Designing a minibinder against a HIT family protein, one variant at a time

Our target is a HIT family protein from a Candidatus Saccharibacteria bacterium; the sequence may be one domain of it.

Target sequence: MPRTIFMDFIEGKAPCARVYEDDKTFAFLDQSPLTTGHTLVIPKDPVDQIDHCSEELYQAIFQSVHKVSAMLQKTLKPLRIALIVHGTEVPHAHVHVVPLYTGKELHLAAKDRDHASPQDLSKLAEKICSA

Starting binder, 67 residues: MKYKFPYEYWPIVFEELKKAGLLIFPDPEPGGYDKNGNRRYYVRLYTEKPLPKKIEKLLKKLEKFIQ

Predicted structure:
Amino acid sequence: MPRTIFMDFIEGKAPCARVYEDDKTFAFLDQSPLTTGHTLVIPKDPVDQIDHCSEELYQAIFQSVHKVSAMLQKTLKPLRIALIVHGTEVPHAHVHVVPLYTGKELHLAAKDRDHASPQDLSKLAEKICSA
Amino acid sequence: MKYKFPYEYWPIVFEELKKAGLLIFPDPEPGGYDKNGNRRYYVRLYTEKPLPKKIEKLLKKLEKFIQ
């Protein structure tokens, strides 16, 4: 896997605002934050996508996400914490931990969504469950 | 001030920033793909003041590799 700046943060080869670290994970403040306290939680083992993590690493990431969320709630007192995983910026698995203070910070353009039929949903659910 | 350069040059830029006693947190930016299908990857720096001339000259030179 190609080297990323997130590896440099973990190794001290690039400066960042670290929030939390344990043996498997590293957490630091996003430098172009969506909101105050926007934090990224990453695995120390460089895996491109979060769903490619081993079960153990996946669980470790979310244990750290839970801990970081508590730290943010205690210190910044947001209304809620939003968790986002899209992985489109850096090819290194990361979870966005985003404090919301008004509840409107992540507002997406409202669209009327098509109603799905029970038959279509049941067929898709059966296909997903038998994978 | 906003500066951007390919990630592979971060170690060189970081050394120059350290020599100048400057603490600047790099910010990653995806850059799509090059002509060979390899993923491009950039580093952005944001500063309130222009960087020292030596460093700005380096970054201008590195900017030419954003292709």

Nothing here was measured at the bench: the structures and the binding outcomes are all computational predictions.

The first variant makes three swaps in the binder: Tyr7→Ser, Pro28→Leu and Tyr41→Phe. It is predicted to bind worse than the starting design, which stays the current lead. Tyr7, in the first helix, packs on the target's Arg3, Thr4, Ile5 and Asp8, and its side chain hydrogen-bonds to the backbone of Thr4 and to Asp8. Pro28, in the second strand, packs on Ile5 and Val90, while Tyr41, in the third strand, packs on Ile5. The variant's model is too uncertain to show what replaces these contacts. Serine gives up the whole aromatic ring, which may hurt, but three swaps came together and none can be singled out.

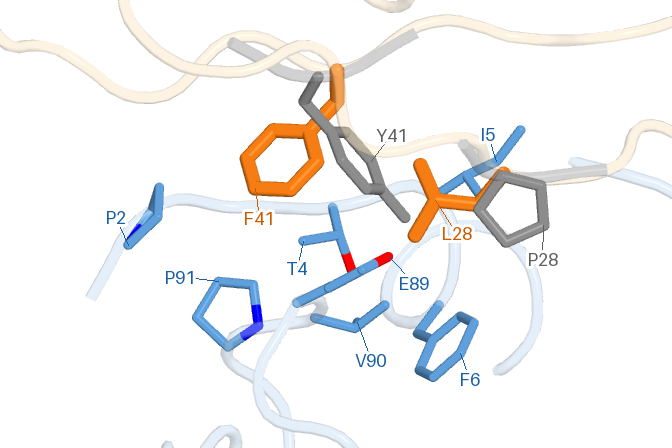
Close-up of Tyr41→Phe and Pro28→Leu, old side chains gray and new ones orange, with target residues including Ile5, Val90 and Pro91 in blue. Only one of the repeated predictions is pictured each time, with dashes for its possible hydrogen bonds; the description keeps to bonds found in a majority of the models.

Next comes a single swap, Pro26→Val. The model predicts that it diminishes binding, so the current lead is unchanged. Pro26 sits in a binder loop, against the target's Ile5, Phe9 and Pro15, a largely nonpolar patch. Valine is nonpolar too, so lost greasiness is not an obvious explanation. Proline's rigid ring may be what suits this spot, though the variant has no reliable modelled contacts to test that.

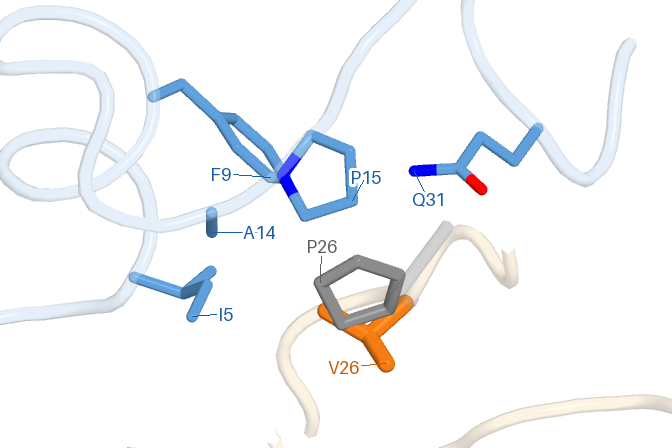
Close-up of Pro26→Val beside the target's Ile5, Phe9, Ala14, Pro15 and Gln31.

Another variant combines Asp27→Glu, Thr47→Ser and Lys61→Glu. Together they are predicted to be harmless, with binding about the same, and they are not carried forward. Asp27, at the second strand, packs on the target's Gln31 and hydrogen-bonds to Ser32, despite lying near the like-charged Asp30. Glutamate does all of this as well, plausibly because it keeps the acid and adds only length. Positions 47 and 61 have no steady contact with the target before or after. Elsewhere, Tyr7 gains a hydrogen bond to Arg3 and Pro28 reaches Phe6, with no visible payoff.

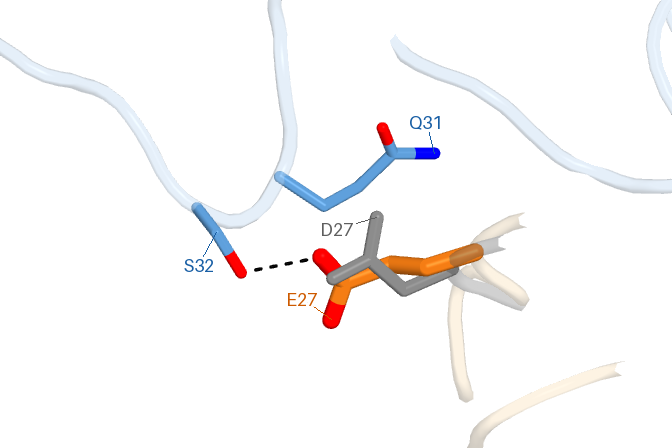
Close-up of Asp27→Glu with the target's Gln31 and Ser32.

Now Tyr7→Leu, on its own. This variant is less likely to bind, by the model, and the current lead stands. The tyrosine had combined packing on Arg3, Thr4, Ile5 and Asp8 with side-chain hydrogen bonds to Asp8 and the backbone of Thr4. Leucine can still offer a greasy surface, but its side chain cannot hydrogen-bond, and that is a likely part of the loss. The predicted complex is too unsure to say which packing contacts survive.

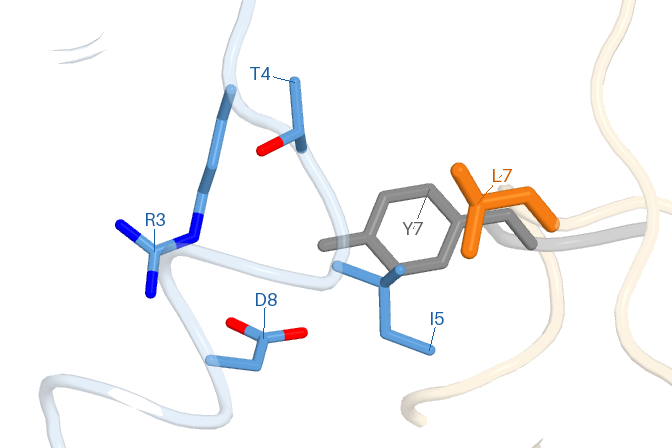
Close-up of Tyr7→Leu near the target's Arg3, Thr4, Ile5 and Asp8.

The following variant is Tyr46→His, in the third strand. It is predicted to leave binding essentially unchanged, and the current lead is kept. Tyrosine only grazes the target's Ser32, and histidine does the same. With so little contact at stake, a neutral result is unsurprising.

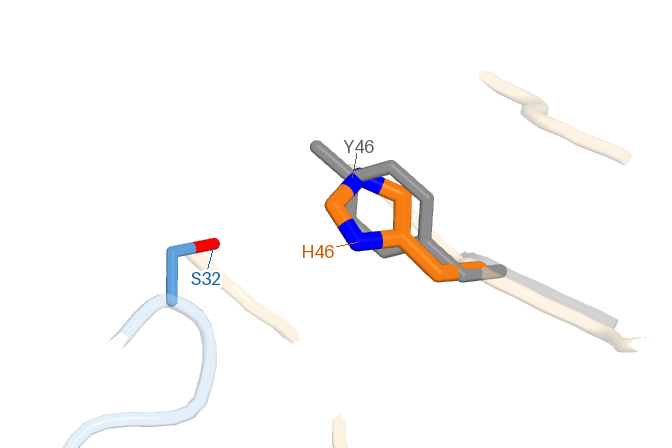
Close-up of Tyr46→His with the target's Ser32.

Arg39→Phe is also in the third strand. The model sees it as harmless: about the same, and so not carried forward. Arginine packs on the target's Pro91, and phenylalanine packs there too, exchanging a long charged chain for an aromatic ring. Tyr7 loses its packing on Arg3 in this model, without a clear cost. The retained contact with Pro91 may be why the swap is tolerated.

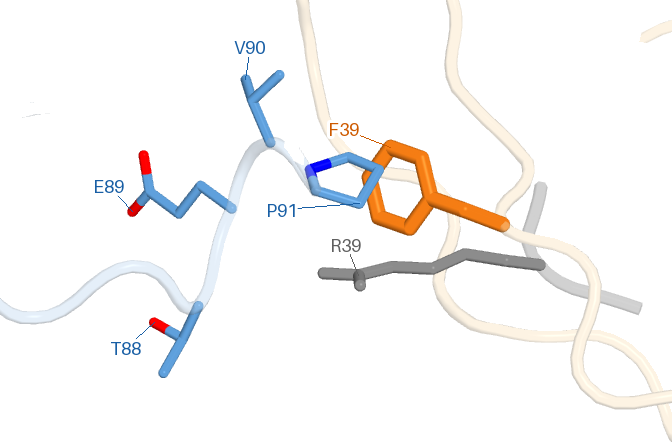
Close-up of Arg39→Phe with the target's Thr88, Glu89, Val90 and Pro91.

At position 27 we now try Asp27→Val, alone. It is predicted to be harmful, and the current lead does not move. Aspartate had packed on the target's Gln31 and hydrogen-bonded to Ser32. Valine has no polar group in its side chain to replace that bond, which may explain the drop. The new arrangement is not modelled confidently, so its contacts cannot be compared.

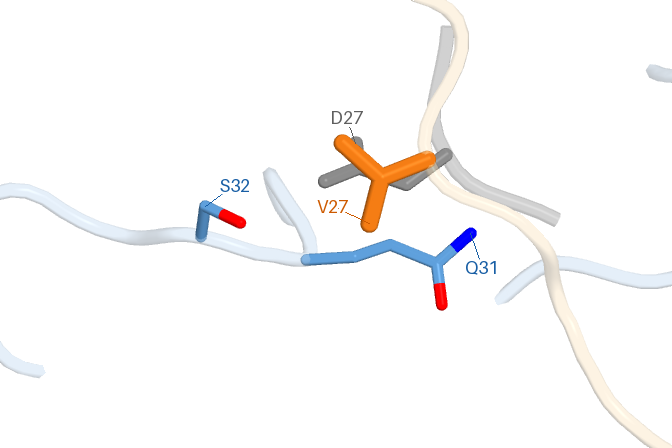
Close-up of Asp27→Val, laid onto the earlier design's pose, with the target's Gln31 and Ser32.

Turn to the binder loop and Phe25→Gln. This variant is predicted to bind better, and it becomes the current lead, so Gln25 is carried forward. Phe25 had packed on the target's Pro15, Cys16, Ala17 and Gln31. Gln25 still packs on Pro15, Cys16 and Gln31, adds Phe9, and its side chain hydrogen-bonds to the backbones of Ala17 and Leu29. A neutral amide can make polar bonds that a phenylalanine side chain cannot, a reasonable explanation for the gain. Nearby, Pro26 picks up packing on Ala14, and Tyr46 on Gln31.

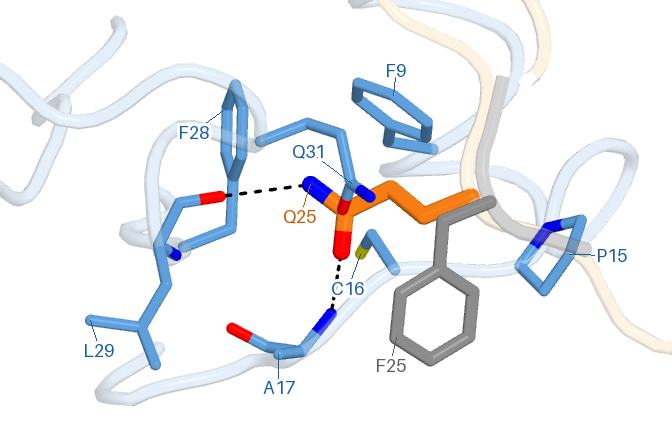
Close-up of Phe25→Gln with the target's Phe9, Pro15, Cys16, Ala17, Phe28, Leu29 and Gln31.

On this new background comes Pro26→Leu. Predicted binding falls sharply, and the current lead is retained. Pro26 packs here on the target's Ile5, Phe9 and Ala14. Leucine is larger and also nonpolar, yet the model cannot place the complex with confidence. As with valine, greasiness alone does not seem to be enough; proline's rigidity remains a possible reason.

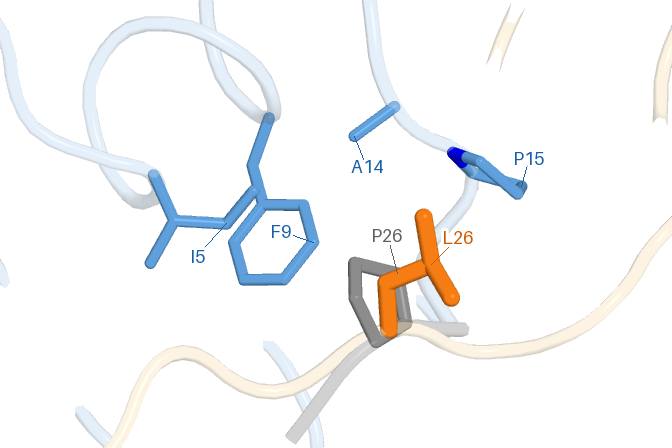
Close-up of Pro26→Leu, laid onto the earlier design's pose, with the target's Ile5, Phe9, Ala14 and Pro15.

Next is a four-swap variant: Phe5→His, Gln25→Phe, Asp27→Ser and Thr47→Ser. It is far less likely to bind, by the model, and none of the four is kept. Gln25 had supplied packing on Phe9, Pro15, Cys16 and Gln31, plus side-chain bonds to the Ala17 and Leu29 backbones; phenylalanine cannot replace those bonds. Asp27 had packed on Gln31 and bonded to Ser32. Phe5, in the first strand, and Thr47 had no steady target contact. The loss of glutamine's bonds may contribute, but the swaps are not separated, and the pose is unreliable.

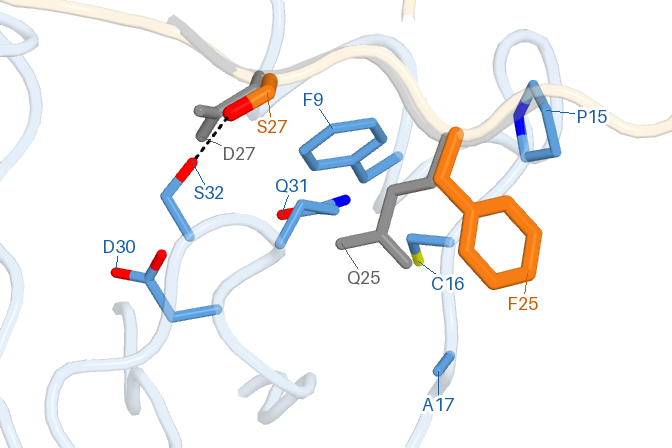
Close-up of Gln25→Phe and Asp27→Ser with target residues including Phe9, Pro15, Ala17, Gln31 and Ser32.

Phe14→Ile, in the first helix, is tested alone. The predicted harm is large, and the current lead stays. The phenylalanine packs on the target's Lys13, Ala14 and Pro15; isoleucine keeps only Ala14. Losing the flat aromatic ring probably costs contact here. There are wider changes too: Tyr7 loses its packing on Arg3 and both its hydrogen bonds, while Trp10 gains a bond to Asp8 and Val43 packs on Ile5. Those gains do not rescue the prediction.

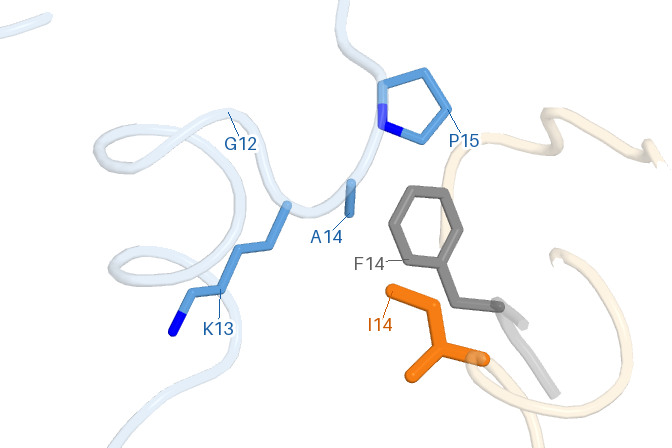
Close-up of Phe14→Ile with the target's Gly12, Lys13, Ala14 and Pro15.

Another combination follows: Phe14→Trp, Leu23→Ala, Pro28→Met and Tyr41→Phe. It is predicted to boost binding, and all four swaps enter the current lead. Trp14 packs on the target's Lys13 and Pro15, and its side chain hydrogen-bonds to the Lys13 backbone. Ala23, in a loop, merely grazes Pro15, where leucine had packed. Met28 trades Val90 for Thr4 while keeping Ile5. Phe41 loses tyrosine's bond to the Ile5 backbone, but packs on Pro2 and Pro91. The larger aromatic surface of tryptophan may help, though the credit cannot be divided among the four.

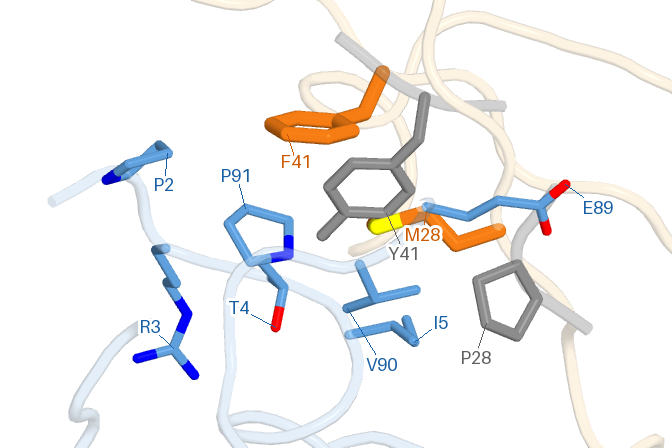
Close-up of Tyr41→Phe and Pro28→Met with target residues including Pro2, Thr4, Ile5, Val90 and Pro91.

Now three swaps at once: Tyr7→His, Gln25→Glu and Pro26→Glu. Binding is predicted to be far worse, and the current lead holds. All three positions touch the target heavily: Tyr7 on Arg3 to Asp8, Gln25 on the stretch from Phe9 to Gln31, and Pro26 on Ile5, Phe9, Ala14 and Pro15. A charged glutamate is a poor match for the mostly nonpolar surroundings of position 26, which may be one factor. The model gives no dependable new contacts, and the three effects stay tangled.

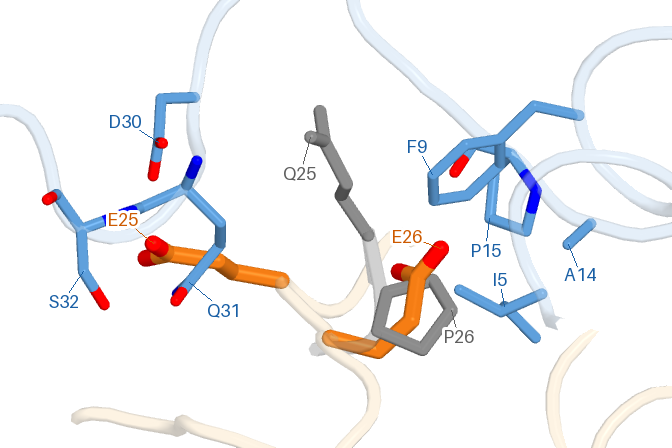
Close-up of Gln25→Glu and Pro26→Glu, laid onto the earlier design's pose, with target residues including Ile5, Phe9, Pro15 and Gln31.

The next variant carries Pro30→Asp, Arg39→Lys and Thr47→Ser. By the model it is more likely to bind, and it becomes the current lead with all three swaps. Pro30, in the second strand, had packed on the target's Glu89; Asp30 instead bonds to Glu89 through its own backbone. Arg39 had only brushed Pro2 and Glu89, whereas Lys39 packs on Pro2. Position 47 still has no steady contact. Phe41 gains Thr4, while Asp27 loses its bond to Ser32. The new backbone bond may help, but the gain belongs to the set.

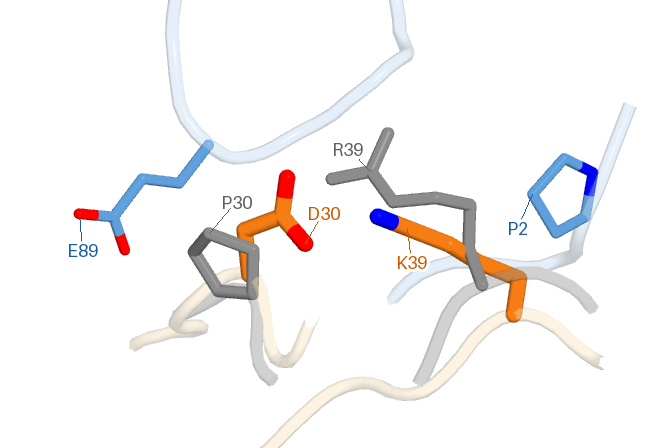
Close-up of Arg39→Lys and Pro30→Asp with the target's Pro2 and Glu89.

Pro26→Tyr is a single swap in the loop. It is predicted to be strongly harmful, so proline stays in the current lead. Pro26 packs on the target's Ile5, Phe9, Ala14 and Pro15. Tyrosine brings an aromatic ring and a hydroxyl, but also much more bulk, which this compact contact may not accommodate. No trustworthy pose shows where the ring would go.

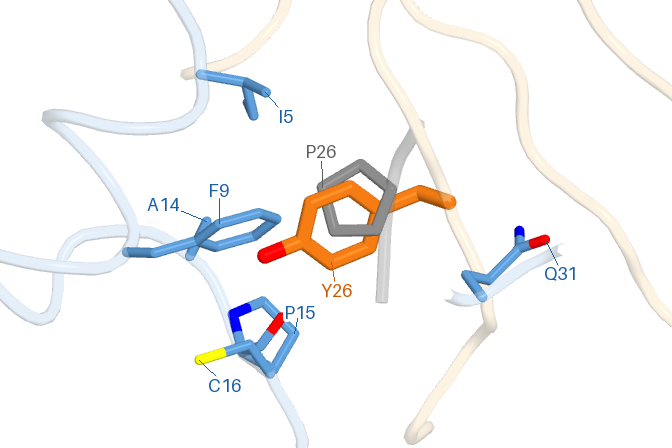
Close-up of Pro26→Tyr, laid onto the earlier design's pose, with target residues including Ile5, Phe9, Ala14 and Pro15.

Here four swaps arrive together: Tyr7→Phe, Ala23→Thr, Pro26→Ser and Arg44→Met. The model predicts a large drop in binding, and the current lead is unchanged. Tyr7 packs on the target's Thr4, Ile5 and Asp8 and bonds to Asp8 and the Thr4 backbone. Phenylalanine keeps the ring but lacks the hydroxyl, so those side-chain bonds cannot be kept. Pro26 loses its ring to a small polar serine. Ala23 and Arg44 had only marginal contacts. Either major position could matter; this variant cannot say which.

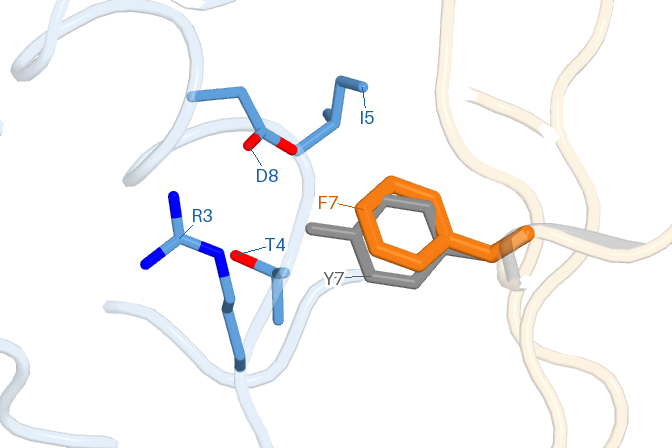
Close-up of Tyr7→Phe, laid onto the earlier design's pose, with the target's Arg3, Thr4, Ile5 and Asp8.

Gln25→Lys tests the loop by itself. It is predicted to diminish binding greatly, and Gln25 remains. Glutamine packs on the target's Phe9, Pro15, Cys16 and Gln31 and bonds to the Ala17 and Leu29 backbones. Lysine is also polar, but it replaces a neutral amide with a full positive charge, which may be the problem. Its contacts are not confidently modelled.

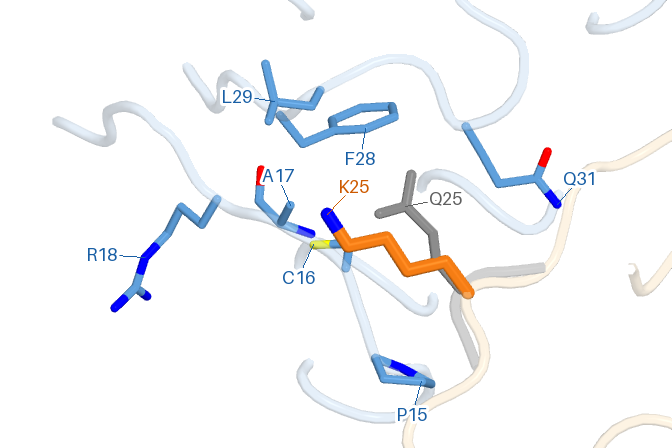
Close-up of Gln25→Lys, laid onto the earlier design's pose, with target residues including Pro15, Cys16, Ala17, Leu29 and Gln31.

Then consider Trp14→His, Met28→Pro, Asp30→Ala and Pro50→Lys. This set is predicted to bind far worse, and the current lead is kept. His14 still packs on the target's Lys13 and Pro15 and bonds to the Lys13 backbone. Pro28 holds Ile5 and Val90, exchanging Thr4 for Phe6. Ala30 packs on Glu89 but loses the backbone bond, and Lys39 loses Pro2. Asp27 regains its bond to Ser32, and position 50 has no steady contact. So much is preserved that the contacts do not really explain the size of the fall.

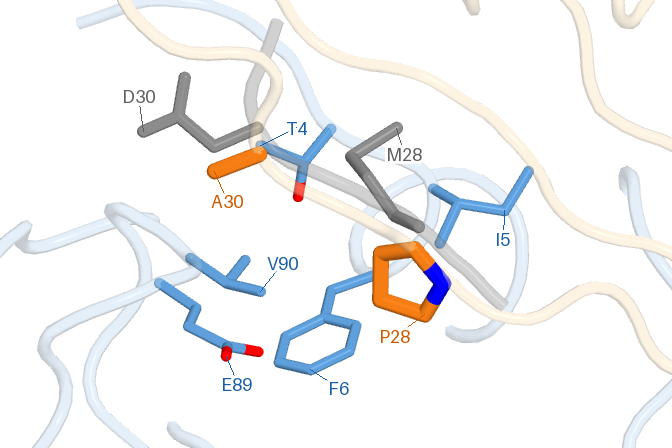
Close-up of Met28→Pro and Asp30→Ala with the target's Thr4, Ile5, Phe6, Glu89 and Val90.

That leaves the lead with Asp30, Lys39 and Ser47 as the overall best, predicted to bind far better than the starting design. It also carries Trp14, Ala23, Gln25, Met28 and Phe41.

Final binder: MKYKFPYEYWPIVWEELKKAGLAIQPDMEDGGYDKNGNKRFYVRLYSEKPLPKKIEKLLKKLEKFIQ

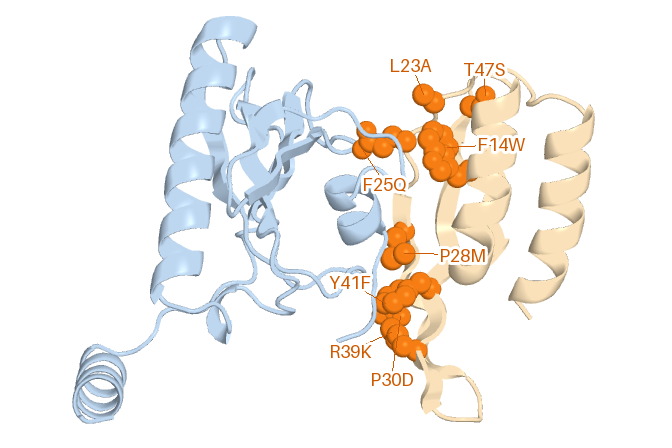
The whole final complex, target pale blue and binder pale orange, with the side chains that differ from the start as orange spheres.

What does this target want from a binder? The predictions favor a tyrosine at position 7, joining ring packing with hydrogen bonds near Thr4 and Asp8. Leucine alone is worse there, and the sets containing serine, histidine or phenylalanine also do poorly. Position 26 favors proline against Ile5, Phe9, Ala14 and Pro15: valine, leucine and tyrosine each fail alone, and the sets with glutamate or serine fail too. Position 25 favors a neutral, polar glutamine that reaches the Ala17 and Leu29 backbones. Avoid lysine there; glutamate and a return to phenylalanine also look unpromising, though only in combinations.

Position 14 favors a broad aromatic side chain against Lys13 and Pro15. Isoleucine is clearly poor, while tryptophan's benefit and histidine's harm remain shared with other swaps. Trp10, never varied, packs on Ile5, Ala14 and Pro15 and bonds to the Lys13 backbone, so keeping it is sensible but untested.

Around the edge, the advice is softer. Met28, Asp30, Lys39 and Phe41 belong to favored combinations, touching Pro2, Thr4, Ile5 and the Glu89 to Pro91 stretch, but none is proven alone. Phe41 also appears in a worse set. At position 27, an acid is safer than valine, even though the best design lacks a steady bond from it to Ser32. Positions 46 and 47 look permissive for the swaps tried. Above all, the predictions favor protecting the Tyr7, Gln25 and Pro26 cluster before adjusting the rim.